# A nanobody against a DWNN domain-containing protein

The target, a DWNN domain-containing protein from Bilateria: MSVHYKFKSALEYDTVTFDGLHISVKDLKNAIIQQKRIGKSTDFDLQVTNAQTKEVYEDENTLISKNASLLIARIPIIPQKNKSWEGYGGDNTPPTKLDEGGP

The starting nanobody, numbered sequentially along its chain: DVQLVESGGGLVQAGGSLGLSCAASGTIGRIYAMGWYRQAPGKQREMVATSLSGGITVYADSAKGRFTISRDNAKNTVYLQMNSLKPEDTAVYYCNYREGEDYISYNDYWGQGTQVTVSS

Folding the sequences together gives this model.
């Protein structure tokens, strides 16, 4: 089955194909990142909006039905967006830059 | 730690086929992506195929229609069937596992690479 998406600035829709009748918002984002070859996480997340109803999907576990048309936008990640209370034990882990030559 | 072992590379004539496999062992967390990358001499490493959750597969344009990625989650193994091979497919092929929750928070694991050589 498939859903169709485009970034708001793009001219054409792209397609993500999956097994079954639904794809989660999280799985959709992962697929988009891979299809567009967007690198490891940065300062942004992706916002997924239903193109017809204009509903913004805020819960990444929400299931999107096959044949949906979706609009994708980049939104900033706020460093303290969740209130994980144990504190961020070990929080400062942006990847150490020591070069690893990349993939 | 996760250890990745590729196998199946070798020398093959143009038009031929090879099957690659990559098995993961060790302490394995949540894996959201398994895939194959390749690097030819003098070129940058490029994605060839990726298998994601939910039966989602992504292919490079050069691989579409010729290569097929598949996975066996019970064995933590990913496969790449390569058909209609061309000399341009000559490269070291690396398997890649992404352990983590999503594209924002994951660790990459790479195999050692297996040589694929396609003679004309």
């Amino acid at each position: 089955m498939s859903v169709h998406y485009k970034f708001k600035s793009a001219l054409e829709y792209d397609t993500v194909t999956f097994d079954g009748l639904h794809i989660s918002v999280k799985d959709l984002k992962n697929a988009i990142i891979q299809q567009k070859r967007i690198g490891k996480s940065t300062d942004f997340d992706l916002q997924v909006t239903n193109a017809q109803t204009k509903e913004v999907y805020e819960d990444e576990n929400t299931l999107i039905s096959k044949n949906a048309s979706l609009l994708i936008a980049r939104i900033p990640i706020i460093p303290q967006k969740n209130k994980s209370w144990e504190g961020y034990g070990g929080d400062n882990t942006p990847p150490t830059k020591l070069d690893e030559g990349g993939p | 730690d996760v250890q990745l072992v590729e196998s199946g590379g070798g020398l093959v004539q143009a038009g031929g086929s090879l099957g690659l496999s990559c098995a993961a062992s060790g302490t394995i967390g949540r894996i959201y992506a398994m895939g194959w990358y390749r690097q030819a001499p003098g070129k940058q490493r490029e994605m060839v195929a990726t298998s994601l959750s939910g039966g989602i597969t992504v292919y490079a344009d050069s691989a579409k229609g010729r290569f097929t990625i598949s996975r066996d989650n019970a064995k933590n193994t990913v496969y790449l069937q390569m058909n209609s091979l061309k000399p341009e497919d000559t490269a070291v092929y690396y398997c890649n596992y992404r352990e983590g929750e999503d594209y924002i928070s994951y660790n990459d694991y790479w195999g050692q690479g297996t040589q694929v050589t396609v003679s004309s």

All structures and effects on binding described here were computed, and none has been tested by experiment.

## Step 1: Ile56Leu and Tyr103Ile

With Ile56Leu in CDR2 and Tyr103Ile in CDR3, the nanobody ranked far lower than the starting design, which remained the template for further mutation. No reliable binding mode emerged. Ile56 had rested on the target's Phe18, Ile23 and Asp27. Tyr103 had lain against target Lys29 and Ile33, with hydrogen bonds to Asp45 and the Leu46 backbone. Isoleucine offers neither ring nor hydroxyl, a plausible cost, although Leu56 may have contributed.

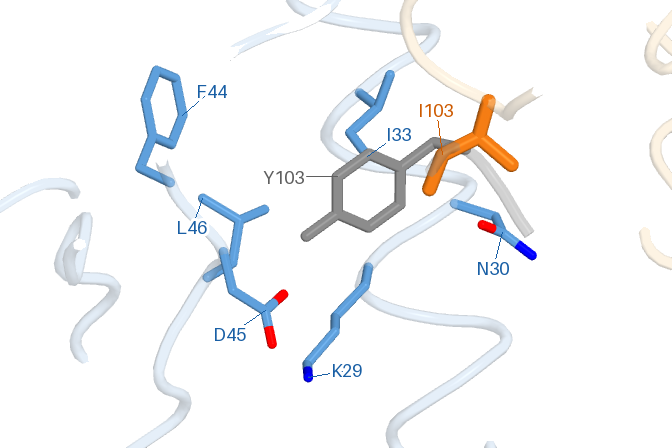
Tyr103Ile near target Lys29, Ile33, Asp45 and Leu46, with the old side chain gray, the new one orange and target residues blue. Only one of the repeated predictions is pictured each time, with dashes for its possible hydrogen bonds; only those that persist from model to model count as bonds in the text.

## Step 2: Asp102Tyr and Ile104Leu

The CDR3 pair Asp102Tyr and Ile104Leu came out ahead in the prediction and became the template. Asp102 had sat near the target's Glu60, acid against acid. Tyrosine removed that repulsion and leaned on target Lys26, which also gained a salt bridge to the binder's Glu101. Leu104 settled against target Asp45 and Ile77, which isoleucine had only grazed. Either mutation could have helped.

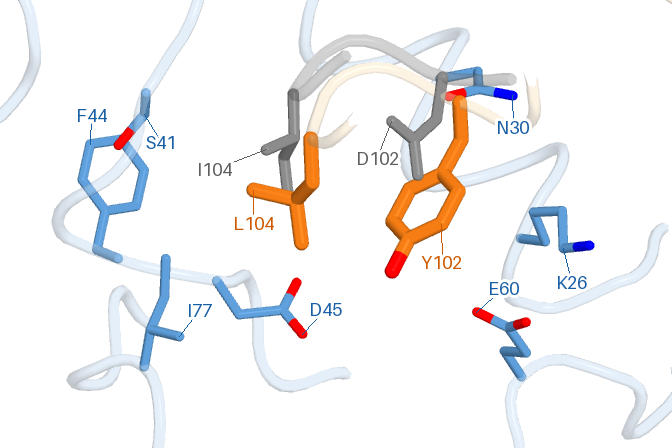
Asp102Tyr and Ile104Leu with target Lys26, Asp45, Glu60 and Ile77.

## Step 3: Val58Asn, Arg98Lys and Leu104Ser

Combining Val58Asn in CDR2 with Arg98Lys and Leu104Ser in CDR3 put the design far behind, without a trustworthy pose. Val58 had covered Gln34 and Gln35 on the target's helix, Arg98 had hydrogen-bonded to Gln34, and Leu104 had reached Asp45 and Ile77. Trading nonpolar side chains for polar ones and removing a guanidinium group probably weakened several supports at once.

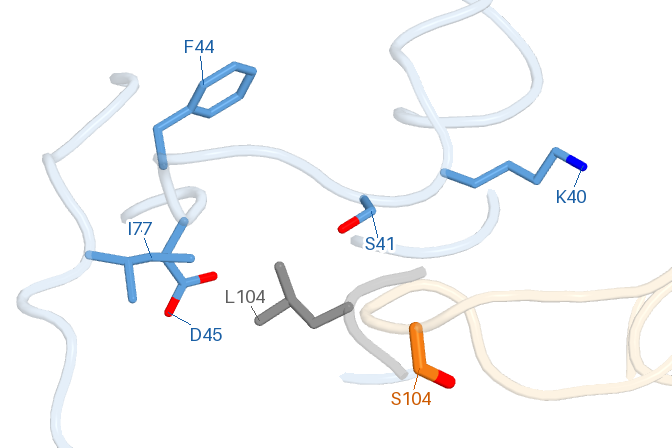
Leu104Ser beside target Phe44, Asp45 and Ile77.

## Step 4: Ser53Arg and Gly54Leu

Ser53Arg and Gly54Leu, neighbors in CDR2, ranked higher together and were carried forward. Where serine had hardly reached the target's Asp27, arginine formed a salt bridge. Leu54 kept glycine's main-chain hydrogen bond to target Asp19 and added packing against Ile23 and Asp27. Complementary charge and extra buried surface both seem useful here, though the pose also shifted.

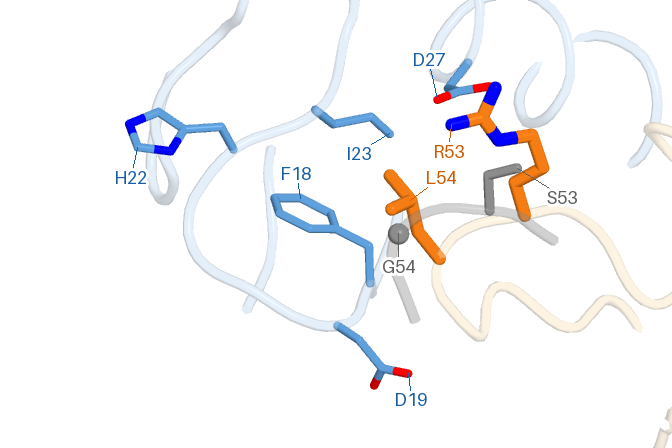
Ser53Arg and Gly54Leu with target Asp19, Ile23 and Asp27.

## Step 5: Leu54Gly, Leu104Ile and Ser105Gly

The reversions Leu54Gly and Leu104Ile, joined by Ser105Gly in CDR3, came out far behind in the prediction. Gly54 held the backbone bond to target Asp19 but gave up Ile23 and Asp27. Ile104 had no lasting contact, nor did Gly105, whose predecessor had merely brushed target Trp85. The pose moved, and the binder's Tyr102 left target Lys26 for Ile33. Lost leucine packing is a likely explanation.

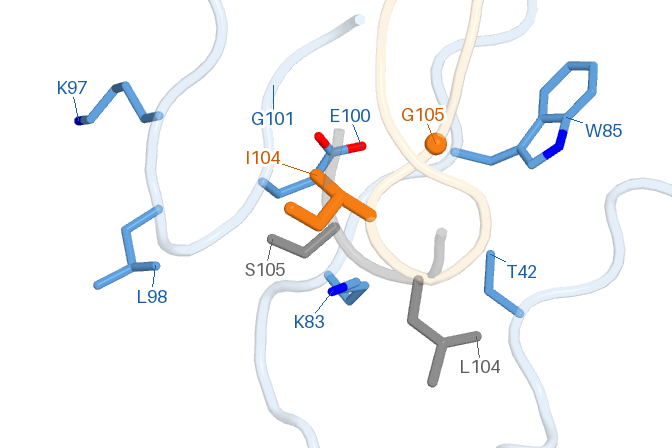
Leu104Ile and Ser105Gly near target Thr42, Lys83 and Trp85.

## Step 6: Leu54Met, Tyr103Lys and Asn107Arg

A variant carrying Leu54Met, Tyr103Lys and the CDR3 mutation Asn107Arg ranked far lower and could not be placed with confidence. Leu54 had been packed against target Ile23 and Asp27, whereas Asn107 had had no stable partner. Lys103 would put a positive charge where the ring had met target Lys29, which may have been unfavorable, but the mutations cannot be separated.

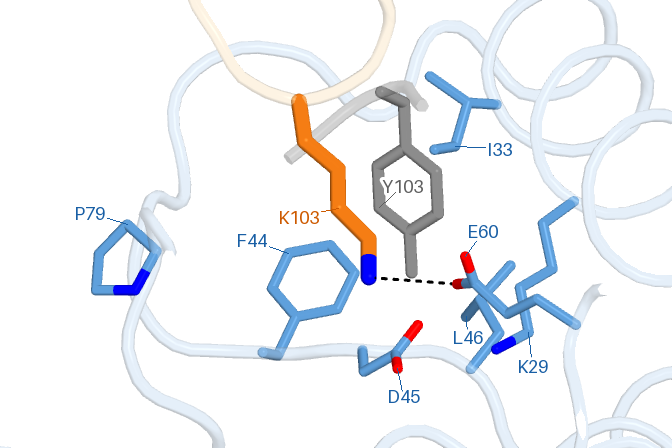
Tyr103Lys among target Lys29, Ile33, Asp45 and Leu46.

## Step 7: Asn107Thr

Asn107Thr alone came out ahead in the prediction and joined the template. Neither side chain held a steady contact with the target, so the contacts do not explain the gain. The β-branched threonine might have favored a suitable CDR3 conformation.

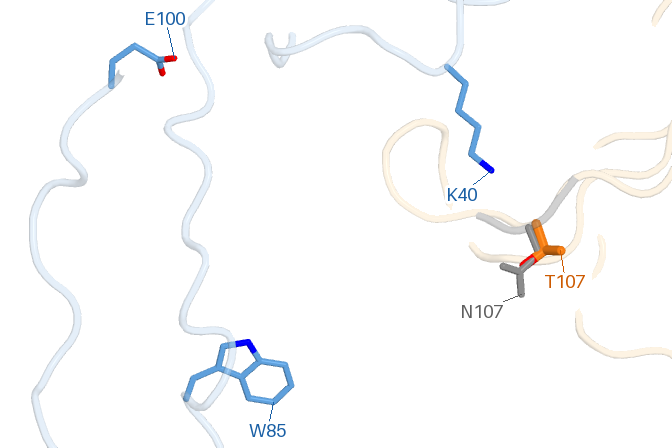
Asn107Thr with target Lys40, Trp85 and Glu100.

## Step 8: Gly55Ser and Tyr106Leu

Gly55Ser in CDR2 and Tyr106Leu in CDR3 left the design ranked far below the template. Serine packed against and hydrogen-bonded to target Asp19, which glycine had only skimmed. Leu106, however, lost tyrosine's packing and backbone hydrogen bond with target Lys40, and the binder's Leu52 came off target Ala31. These losses may have outweighed the new bond, or the turn may have needed glycine's flexibility.

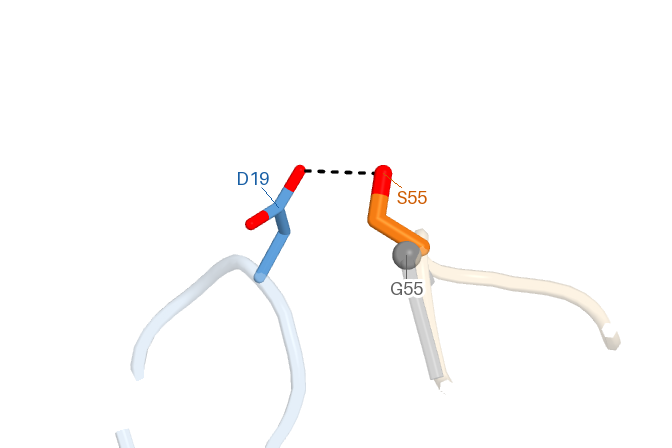
Gly55Ser beside target Asp19.

## Step 9: Val58Leu

On its own, Val58Leu came out far behind in the prediction. Leucine still touched the target's Gln34 and Gln35 and even extended to Ala31, so lost contacts were not the explanation. The space against the helix may suit only a compact side chain, or the binder's strand may prefer a β-branched one.

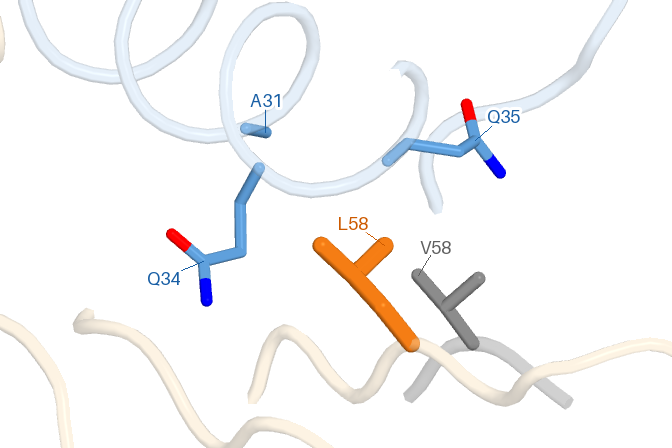
Val58Leu against target Ala31, Gln34 and Gln35.

## Step 10: Thr50Ser, Ile56Thr and Glu101Pro

The design with Thr50Ser and Ile56Thr in CDR2 and Glu101Pro in CDR3 ranked far lower and docked differently. Ser50 lost threonine's hydrogen bond and packing with target Gln34. Ile56 had by now been lying on target Val16, Phe18 and Ala31, but the more polar Thr56 bonded to Glu58 instead. Pro101 touched target Asp45, without glutamate's salt bridge to Lys26 or backbone bond to Asn30. Too little apparently remained to hold the earlier orientation.

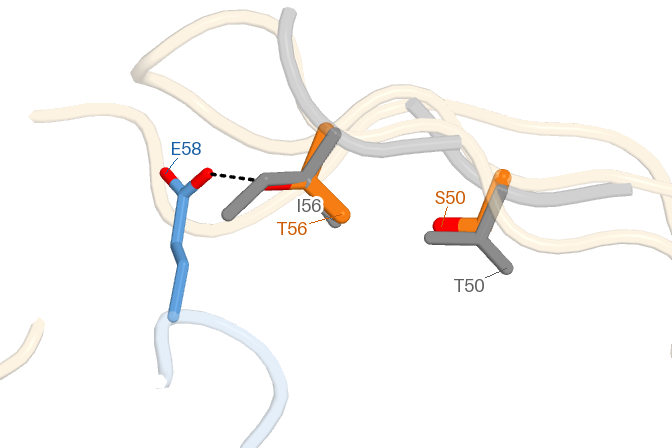
Ile56Thr and Thr50Ser with target Glu58, the old binder laid onto the new pose.

## Step 11: Arg53Ala and Tyr103Gly

Trimming side chains with Arg53Ala and Tyr103Gly put the variant behind in the prediction. Alanine gave up the salt bridge to target Asp27, and of tyrosine's contacts glycine kept only the backbone bond to target Asn30. The binder's Glu101 lost target Lys26 and approached the like-charged Glu60. The drop was milder than with other replacements of Tyr103, perhaps because a gap is easier to accommodate than an ill-fitting side chain, though the accompanying mutations differed.

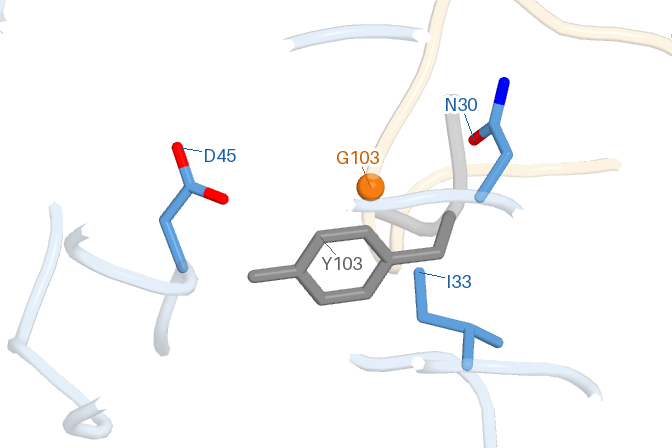
Tyr103Gly with target Asn30, Ile33 and Asp45, the old binder laid onto the new pose.

## Step 12: Tyr103Trp and Tyr106Glu

Tyr103Trp with Tyr106Glu ranked far lower, and no dependable pose was found. Tryptophan is aromatic but bulkier, and lacks the hydroxyl suited to target Asp45 and the Leu46 backbone. Glutamate might have paired with target Lys40, but removed the ring that had lain against it. Either change could have been responsible.

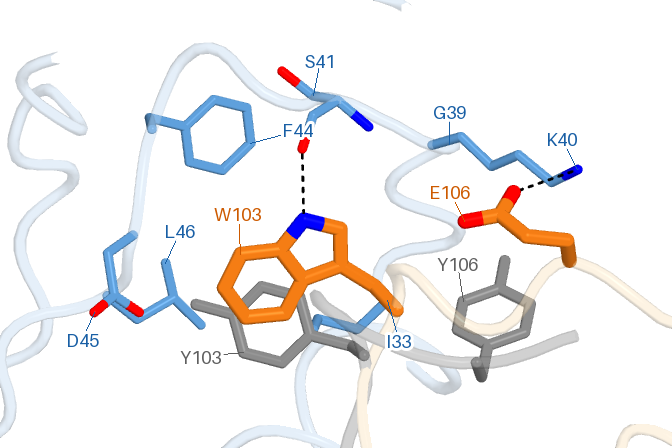
Tyr103Trp and Tyr106Glu near target Ile33, Lys40, Asp45 and Leu46.

## Step 13: Tyr59Phe and Tyr106Gly

Tyr59Phe in CDR2, paired with Tyr106Gly, came out far behind in the prediction. Tyr59 had made a backbone hydrogen bond to target Arg37, while phenylalanine only brushed Gln35. Gly106 lost hold of target Lys40, and the binder's Leu54 slipped off target Ile23 and Asp27. New hydrogen bonds from the binder's Tyr32 and Tyr37 to the target helix evidently did not compensate.

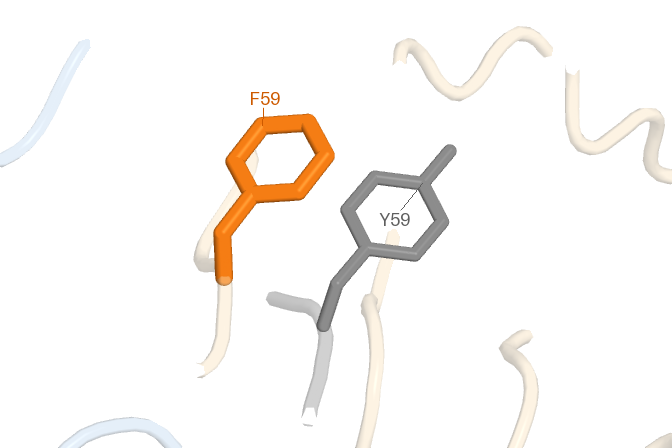
Tyr59Phe, with no target residue close enough to be drawn.

## Step 14: Arg53His and Tyr103Gln

Ranking fell far below the template with Arg53His and Tyr103Gln, and the placement became uncertain. Histidine, shorter and mostly neutral, is a poor substitute in a salt bridge to target Asp27. Glutamine can form hydrogen bonds but has no ring to lay against target Lys29 and Ile33. Both changes may have mattered.

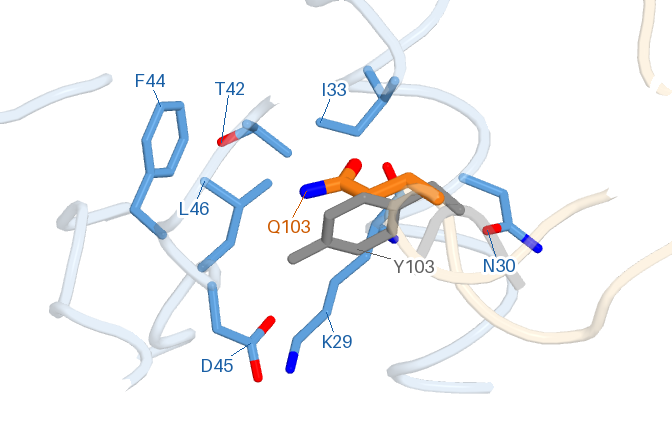
Tyr103Gln near target Lys29, Ile33 and Asp45, the variant laid onto the earlier design's pose.

## Step 15: Ile28Leu, Arg30Asn and Ser105Asn

Ile28Leu and Arg30Asn in the binder's CDR1, together with Ser105Asn, ranked higher and gave a new template. None of these positions engaged the target steadily before or after, so direct contacts offer no explanation. An effect on loop shape or overall charge is conceivable.

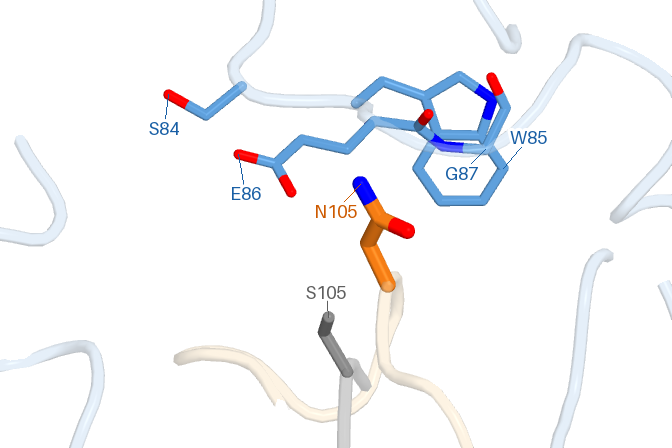
Ser105Asn near target Ser84, Trp85, Glu86 and Gly87.

## Step 16: Leu54Gly and Tyr102Asp

Restoring starting residues through Leu54Gly and Tyr102Asp put the design far behind in the prediction. In this template, Tyr102 had packed against target Lys26, Lys29 and Glu60 and hydrogen-bonded to Lys29, Asp45 and Glu60. Aspartate retained only the Lys26 contact and brought negative charge back beside Glu60. Gly54 again kept its bond to target Asp19 but lost Ile23 and Asp27. Both losses probably counted.

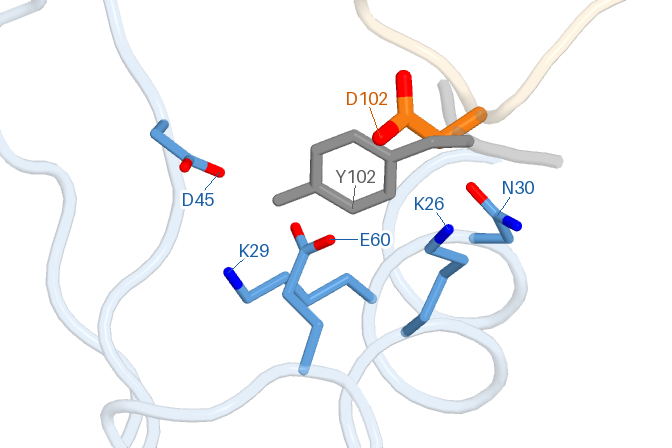
Tyr102Asp with target Lys26, Lys29, Asp45 and Glu60.

## Step 17: Ile56Pro, Leu104Phe and Tyr106His

Ile56Pro, Leu104Phe and Tyr106His together ranked far lower, with no convincing complex. Proline could have distorted the CDR2 backbone over target Val16, Phe18 and Ala31. Phenylalanine may have been too large for leucine's place by target Asp45 and Ile77, and histidine offers target Lys40 a smaller ring. No single cause can be assigned.

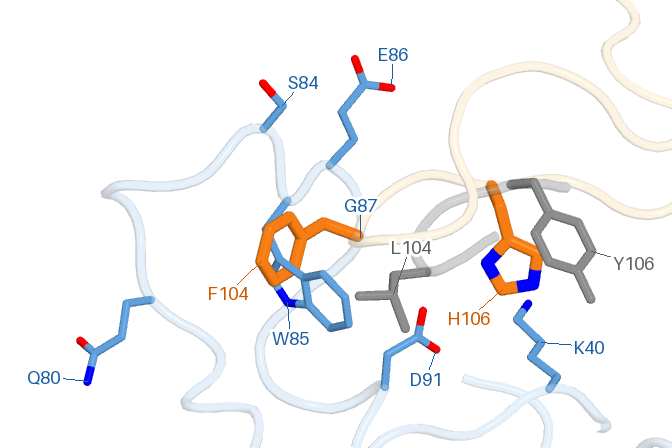
Leu104Phe and Tyr106His near target Lys40, Gln80 and Trp85, the variant laid onto the earlier design's pose.

## Step 18: Ile56Met and Arg98Thr

The pair Ile56Met and Arg98Thr came out far behind in the prediction. Methionine preserved isoleucine's contacts and added target Ile23, while Thr98 hydrogen-bonded to target Lys40 in place of Gln34. The binder's Leu54 lost target Asp27, and its Tyr102 lost the bond to target Glu60. Releasing Gln34 or crowding CDR2 could each explain the decline.

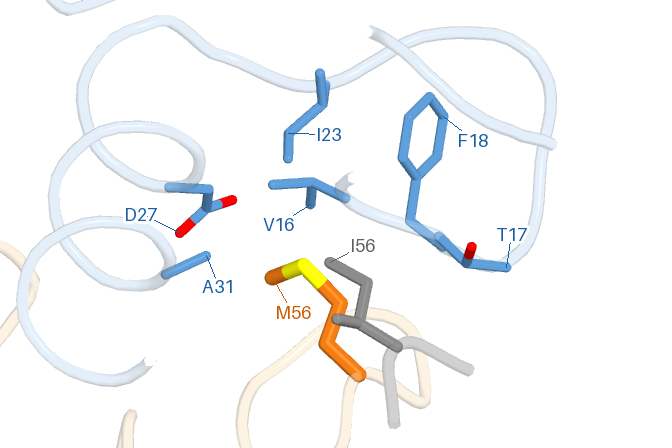
Ile56Met among target Val16, Phe18, Ile23 and Ala31.

## What the predictions favor for this target

The best design was the template from step 15, which ranked far higher than the start and had a confidently modelled interface. It carried Ile28Leu, Arg30Asn, Ser53Arg, Gly54Leu, Asp102Tyr, Ile104Leu, Ser105Asn and Asn107Thr.

Its sequence: DVQLVESGGGLVQAGGSLGLSCAASGTLGNIYAMGWYRQAPGKQREMVATSLRLGITVYADSAKGRFTISRDNAKNTVYLQMNSLKPEDTAVYYCNYREGEYYLNYTDYWGQGTQVTVSS

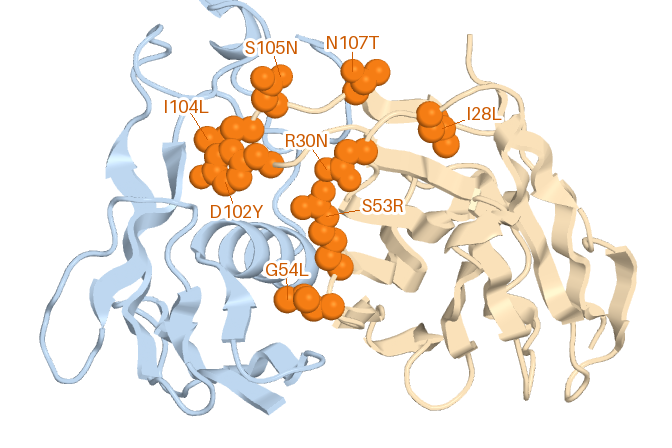
The whole final complex, with the target pale blue, the binder pale orange and side chains that differ from the start as orange spheres.

The predictions favored a binder that held the target's Lys26–Gln35 helix between CDR2 and CDR3. In CDR2, that meant closely fitting aliphatic side chains: Leu52 on target Ala31, Leu54 on Ile23 and Asp27, Ile56 on Val16, Phe18 and Ala31, and the compact Val58 on Gln34 and Gln35. The binder's Thr50 and Arg98 supplied hydrogen bonds to target Gln34, and its Leu54 backbone bonded to target Asp19. Arg53 belonged to a favored pair, although its salt bridge to target Asp27 was not among the final model's main contacts.

In CDR3, the predictions favored Glu101 opposite target Lys26 and Leu104 against target Asp45 and Ile77. They also favored tyrosines at 102, 103 and 106, whose rings can lie along the target's lysines. The first two also hydrogen-bonded to target Asp45. Thr107 helped without a steady contact.

The changes to avoid appeared to be an acid at binder position 102 near target Glu60, extra bulk at 58, loss of the leucines at 54 and 104, and replacement of Ile56, Tyr103 or Tyr106. Only Val58Leu and Asn107Thr were tried alone, so the other preferences are inferred from combinations.